Student: This site includes the target's only phenylalanine, on a helix that leads into a short loop. The target is bS20, a small ribosomal subunit protein from Chloroflexota, and the binder is a nanobody, numbered sequentially along its chain.

Target: MPSIRSARVSNRRMLRNRSIRRSIRTYRTNAQRAFETGSLDESRTAASLVTRVLDKAARKGVIHPNKAARLKSRIAKKLNSIVS

Starting nanobody: QVQLQESGGGLVQAGGSLRLSCAASGNITSNMIMGWYRQAPGKERELVAGINGGGRADYADSVKGRFTISRDNAKNTVYLQMNSLKPEDTAVYYCAVWLVPRDPDGPIYKYWGQGTQVTVSS

The two are predicted to dock like this:
Amino acid sequence: MPSIRSARVSNRRMLRNRSIRRSIRTYRTNAQRAFETGSLDESRTAASLVTRVLDKAARKGVIHPNKAARLKSRIAKKLNSIVS
Amino acid sequence: QVQLQESGGGLVQAGGSLRLSCAASGNITSNMIMGWYRQAPGKERELVAGINGGGRADYADSVKGRFTISRDNAKNTVYLQMNSLKPEDTAVYYCAVWLVPRDPDGPIYKYWGQGTQVTVSS
Repeated sequence: MPSIRSARVSNRRMLRNRSIRRSIRTYRTNAQRAFETGSLDESRTAASLVTRVLDKAARKGVIHPNKAARLKSRIAKKLNSIVS
Repeated sequence: QVQLQESGGGLVQAGGSLRLSCAASGNITSNMIMGWYRQAPGKERELVAGINGGGRADYADSVKGRFTISRDNAKNTVYLQMNSLKPEDTAVYYCAVWLVPRDPDGPIYKYWGQGTQVTVSS
């Protein structure tokens, strides 16, 4: 049977991954609100934060790198629609 | 579909003022954002000012304090009051209207006017 220490490490990783996934949802929601206000500064800031959390999630294996790339591309296209 | 008609462009001396107007017609909703872009020769088009349905305005740093955007929702018209004009403000100014869909993965739908020339002589 796995050790008590091994079970605790596995549980901590699962909780951390859930926290990262929740963070992605929060940042994406905040970006959507920023886009809806029409504020350029808020939109740039929110898009940057989403990009950072997506890169982190991909590095930690929480989401597939292809998913992170796709979501980053969508955010960048929305921001570009506003700025230009 | 949305149609946009700009007016108010022209030639003005540095330090002068102009007021641009843009009337929107067609399938306009109050939650659309209205704004002004400009494109100078040899440069990329840039957002100058935007205003949402609730009246919250936002400006490019280069025009803050000199330009004021406003909208009249009853007339579906957006205005750009341009004061203390400089030669670097010379550009074609475009009216735009856009909608940010509630779907966070959905595209932004954007409509453009034909543009109006603003020329600021030194």

How do they meet?

Tutor: The nanobody's CDR3 lies against that phenylalanine, the target's F35, and against the target's last helix around K78 to I82. CDR2 faces the target's T37 to E42. All structures here are computed, and each change in binding reflects how a prediction model rates the variant's interface, with nothing measured.

Student: We begin with V100E in CDR3. The binder's valine packs against the target's F35 and E36. What does glutamate do?

Tutor: Computed binding goes down sharply, and the model cannot place the variant with confidence. A negative charge probably sits badly against an aromatic ring and beside the acidic E36. We keep the starting design.

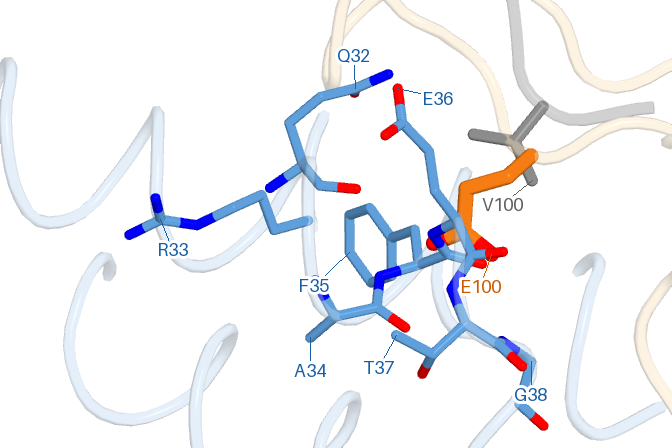
V100E laid onto the earlier pose near target F35 and E36, with the old side chain gray, the new one orange and target residues blue. Each close-up shows one of several predicted models, with close polar atoms joined by dashes; the text counts only contacts that most of the models share.

Student: Next is P104L, also in CDR3, where the proline's backbone hydrogen-bonds to the target's K78.

Tutor: It scores above the start and becomes the running best. Leucine keeps that bond, adds a backbone hydrogen bond to the target's R28, and packs against R28 and Q32. Those long polar side chains have nonpolar stems, which plausibly give leucine somewhere to rest in this design.

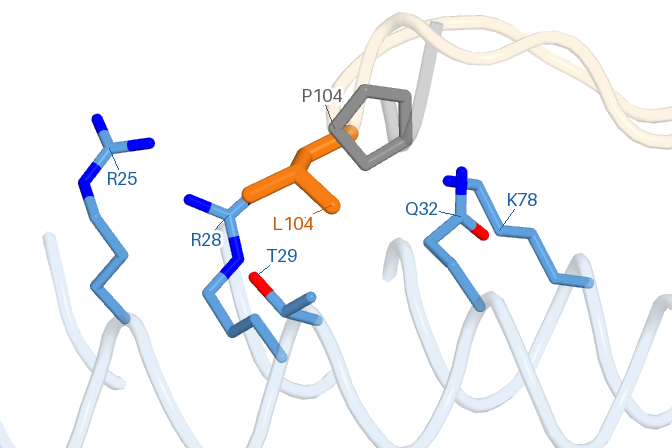
P104L with target R28, Q32 and K78.

Student: What about V100N, replacing the valine on the target's F35 and E36 with a neutral amide?

Tutor: Predicted binding is far weaker, with no reliable pose, so it is dropped. Asparagine has no charge and is close to valine in size, which suggests that this spot needs a nonpolar surface.

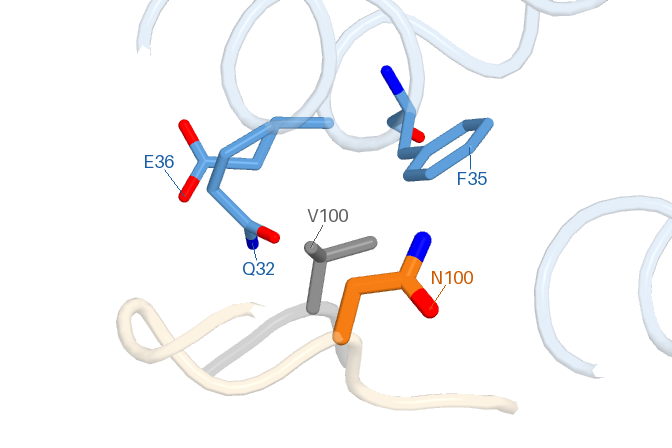
V100N near target Q32, F35 and E36.

Student: The binder's I108, in CDR3, lies against the target's K78, S81 and I82. How does I108H fare?

Tutor: It is much less likely to bind, by the model, which finds no convincing arrangement. A flat, polar ring may fit poorly against I82 and the stem of K78. Isoleucine stays.

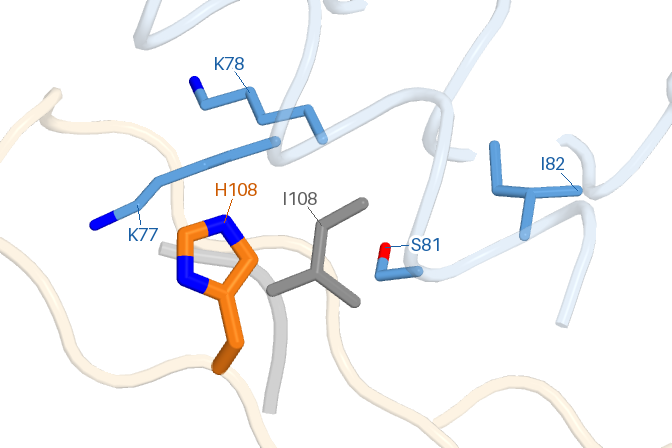
I108H with target K78, S81 and I82.

Student: And I108V, trimming a carbon from the side chain that meets those same residues?

Tutor: Computed binding is about unchanged, and the running best stands. Valine still reaches K78, S81 and I82, so the extra carbon seems dispensable. Elsewhere, the binder's D103 gains a backbone hydrogen bond to K78, while its R56 stops resting on the target's T37.

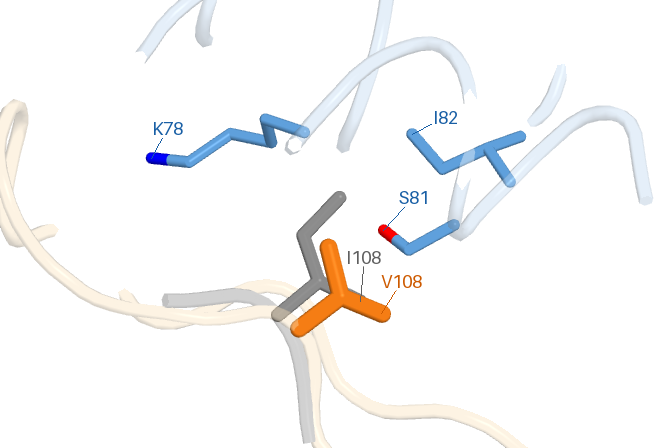
I108V with target K78, S81 and I82.

Student: This round combines N52G/R102N. In CDR2, N52 leans on the target's T37 and hydrogen-bonds to its backbone. In CDR3, R102 only grazes the target's Q32.

Tutor: The pair scores below the running best and is set aside. Neither new residue holds a lasting contact, and the binder's R56 comes off T37, although its I108 gains packing on F35. Losing the asparagine's hydrogen bond is a plausible cause, but the two mutations cannot be separated.

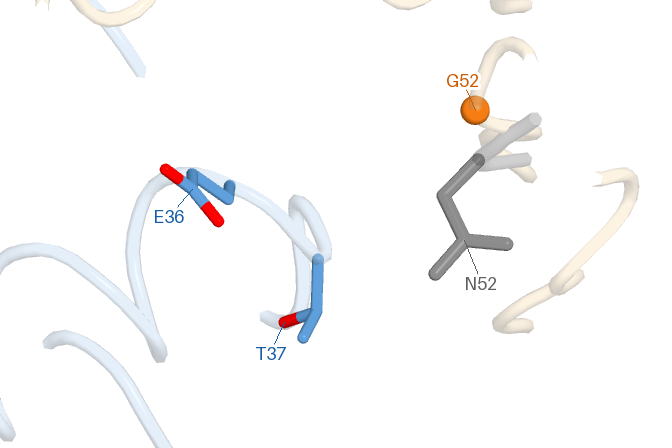
N52G near target E36 and T37.

Student: What happens with N52Y alone, putting a ring in place of the amide that holds the target's T37?

Tutor: Predicted binding is weaker, so asparagine remains. Tyrosine merely brushes the target's E36, and the bond to T37 is gone. The binder's I33 also loses the target's G38, and its W112 loses S84. With the glycine result, this suggests a need for a short polar side chain that can reach the target's backbone.

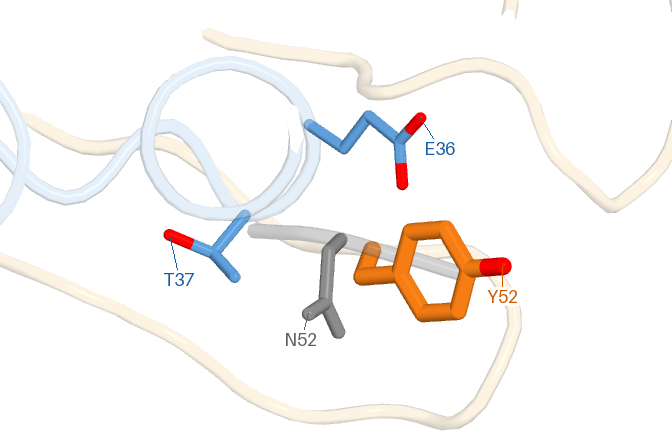
N52Y near target E36 and T37.

Student: Now P101L/K110L, both in CDR3. P101 hydrogen-bonds through its backbone to the target's Q32, and K110 bonds to the backbone of the target's S81.

Tutor: Computed binding goes a long way down, no trustworthy pose emerges, and neither is kept. Leucine's side chain cannot donate a hydrogen bond as lysine's does, and removing proline may loosen the loop. Either or both could be responsible.

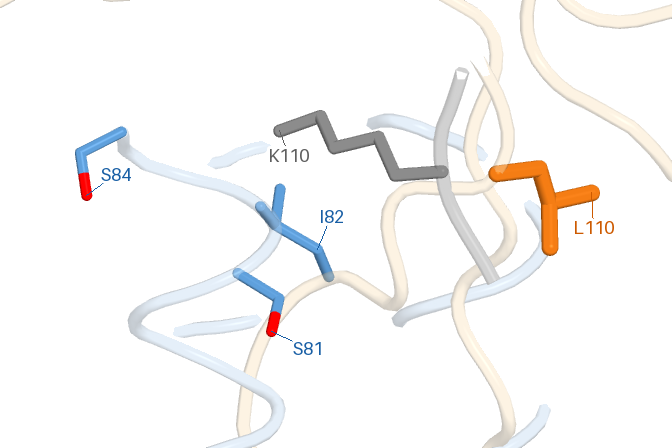
K110L laid onto the earlier pose near target S81, I82 and S84.

Student: How about I108L, which moves the branch of the side chain touching the target's K78, S81 and I82?

Tutor: It scores about level with the running best, which is unchanged. Leucine keeps S81 and I82 and lets go of K78. Apparently several aliphatic shapes serve here, while histidine does not.

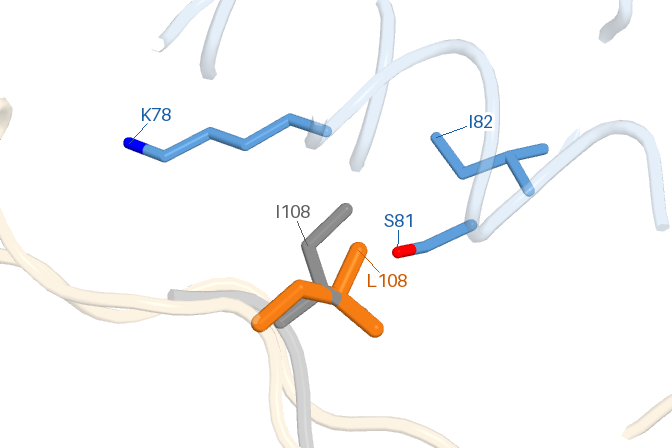
I108L with target K78, S81 and I82.

Student: Then comes D58F/G106S. In CDR2, D58 sits against the target's S39 and hydrogen-bonds to it and to the backbone of L40. In CDR3, the backbone of G106 bonds to the target's K78.

Tutor: This variant is less likely to bind, by the model, and is not carried forward. Serine preserves the K78 bond. Phenylalanine covers the target's G38 and S39 but makes no hydrogen bonds, and the binder's I33 slips off E36 and G38. These losses may outweigh what CDR3 gains: L104 packing against the target's A31 and F35, and a D103 backbone bond to K78. Neither mutation is tested alone.

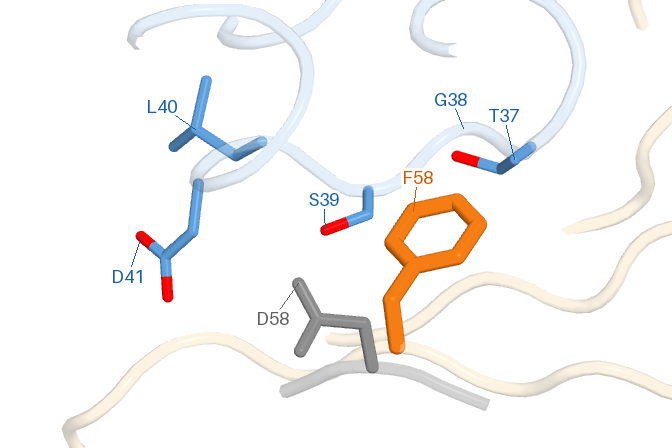
D58F beside the target stretch from T37 to D41.

Student: And D58N/Y109V? D58 has those bonds to the target's S39 and L40, while Y109 in CDR3 has no regular contact.

Tutor: Computed binding goes up, and both mutations enter the running best. N58 hydrogen-bonds to the backbone of the target's T37 and packs against G38 and S39, while V109 stays clear of the target. An amide can donate to a backbone carbonyl, and it removes a negative charge near the target's acidic D41 and E42. That is a reasonable explanation, though V109 could contribute through the shape of its loop.

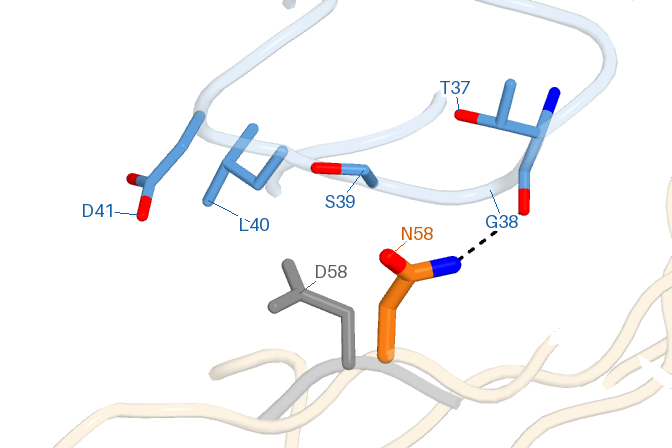
D58N beside the target stretch from T37 to D41.

Student: Next, I33V/N58E. I33, in CDR1, rests on the target's E36 and G38, and N58 has the contacts you just described.

Tutor: The variant scores far below the running best and has no dependable pose, so we keep I33 and N58. Glutamate brings back the negative charge on a longer side chain and cannot donate to T37's backbone. Valine may also shorten the reach of CDR1, so the cause remains uncertain.

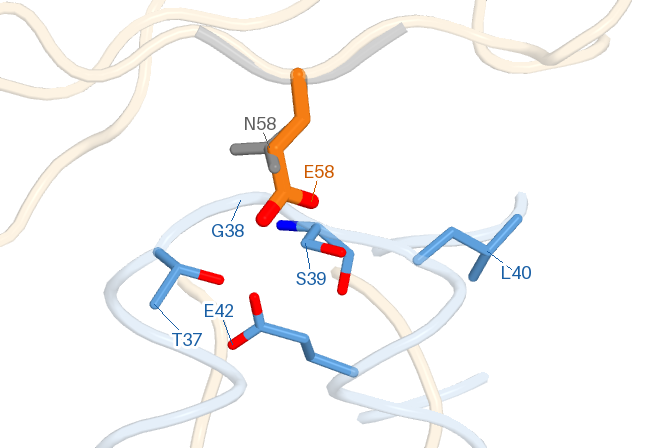
N58E laid onto the earlier pose near target T37, G38, S39 and E42.

Student: What of G50A/L104P? G50, in CDR2, makes no consistent contact. L104 packs against the target's R28 and Q32 and bonds through its backbone to K78.

Tutor: Predicted binding is stronger, making this the running best. Alanine's methyl group settles against the target's G38, where the absence of a side chain allows a close approach. The restored proline keeps the K78 bond but gives up leucine's packing, and the binder's G106 loses its own bond to K78. Filling a small gap at G38 may explain the gain, although this round does not isolate it.

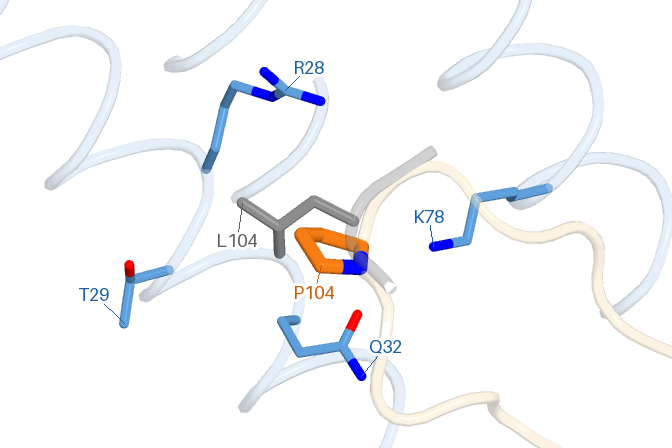
L104P with target R28, Q32 and K78.

Student: L99R changes a CDR3 residue with no sustained target contact. Does the charge matter?

Tutor: Computed binding stays much the same, and the mutation is not adopted. Arginine finds no steady partner either, which probably explains why so different a side chain is tolerated.

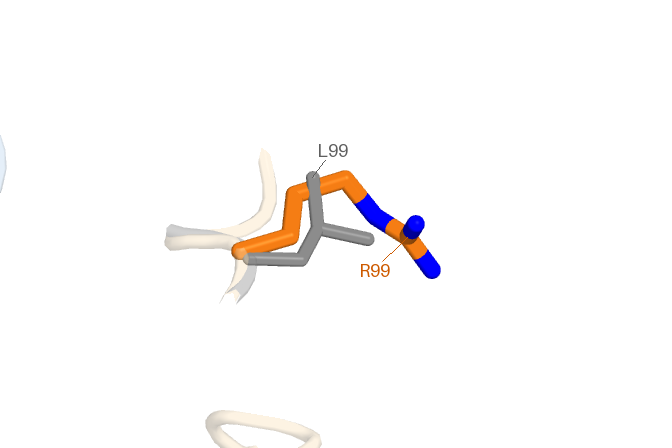
L99R, with no target residue close enough to be drawn.

Student: Now I33Y/V100Y. The binder's I33 contacts the target's E36 and G38, and its V100 contacts F35 and E36.

Tutor: By the model, it is far less likely to bind, and its position on the target is unresolved. Both are discarded. Two large rings may crowd the surface around E36, though either might be enough. A compact nonpolar residue at the binder's position 100 fits everything seen there.

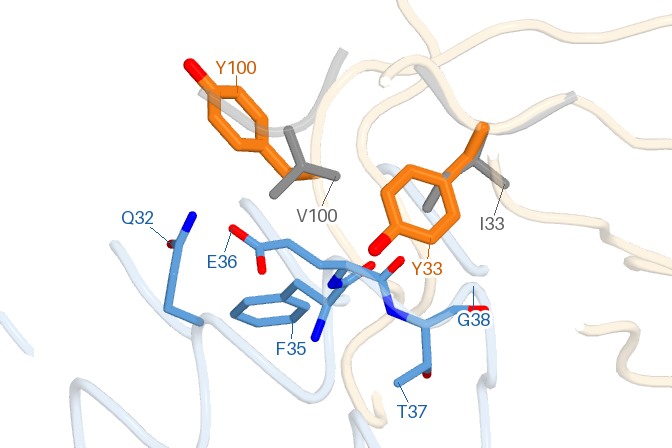
V100Y and I33Y laid onto the earlier pose near target F35, E36 and G38.

Student: And M34W/P104L? M34, in CDR1, has no stable contact, and P104 has its backbone bond to the target's K78.

Tutor: Predicted binding is about equal, so the running best holds. Tryptophan does not engage the target. Leucine again packs against R28 and Q32 and keeps the K78 bond, and the binder's G106 regains its bond to K78. The contacts do not explain why leucine's earlier benefit is absent. It may depend on the rest of the design or be offset by tryptophan.

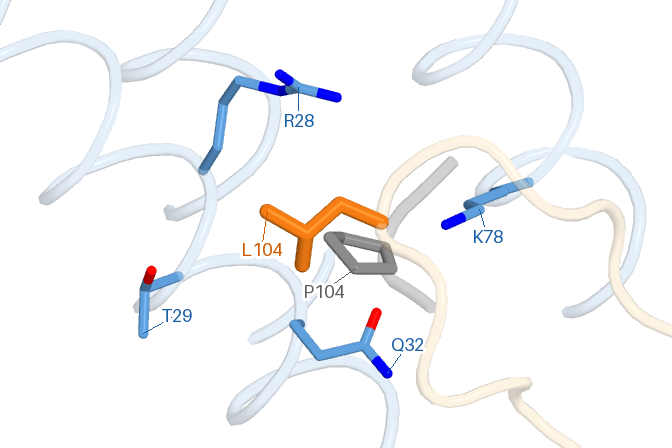
P104L with target R28, Q32 and K78.

Student: Which design is best overall?

Tutor: The one carrying G50A/D58N/Y109V, with position 104 back at its original proline. Its predicted binding is far stronger than the start's, though the modelled interface is only moderately confident.

Final nanobody: QVQLQESGGGLVQAGGSLRLSCAASGNITSNMIMGWYRQAPGKERELVAAINGGGRANYADSVKGRFTISRDNAKNTVYLQMNSLKPEDTAVYYCAVWLVPRDPDGPIVKYWGQGTQVTVSS

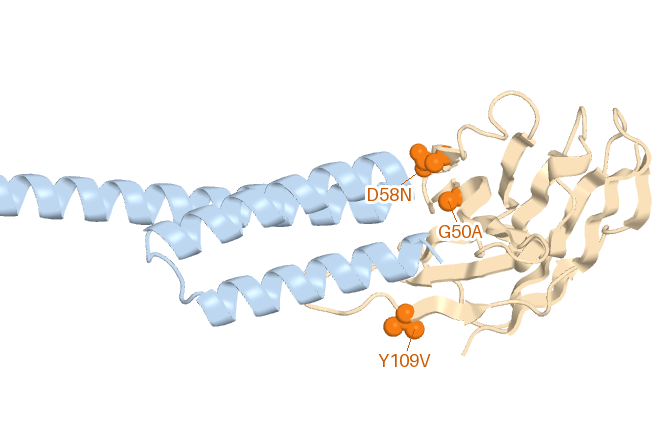
The whole final complex, with the target pale blue, the binder pale orange and side chains that differ from the start as orange spheres.

Student: So what does this target want from a binder?

Tutor: The predictions favor compact nonpolar side chains on two patches: valine at the binder's position 100 against the target's F35 and E36, and isoleucine, valine or leucine at 108 against S81 and I82. Along the target's E36 to S39, they favor short, neutral hydrogen-bonding residues, the binder's N52 and N58, with A50 and I33 close against G38. The support for 33, 50 and 58 comes only from paired mutations. Position 104 accepts proline or leucine, both keeping the backbone bond to the target's K78.

The final model also has salt bridges from the binder's R56 to the target's E42 and from its D105 to R28. The binder's P101 bonds to Q32, its K110 to S81, and its framework Y37 and W112 meet the target's tail. These contacts look worth preserving, though none is tested alone.

The predictions argue against polar or charged residues at the binder's position 100, histidine at 108 and tyrosine at 52. Less certainly, they also disfavor glycine at 52, an acid or a ring at 58, tyrosines at both 33 and 100, and leucines at both 101 and 110.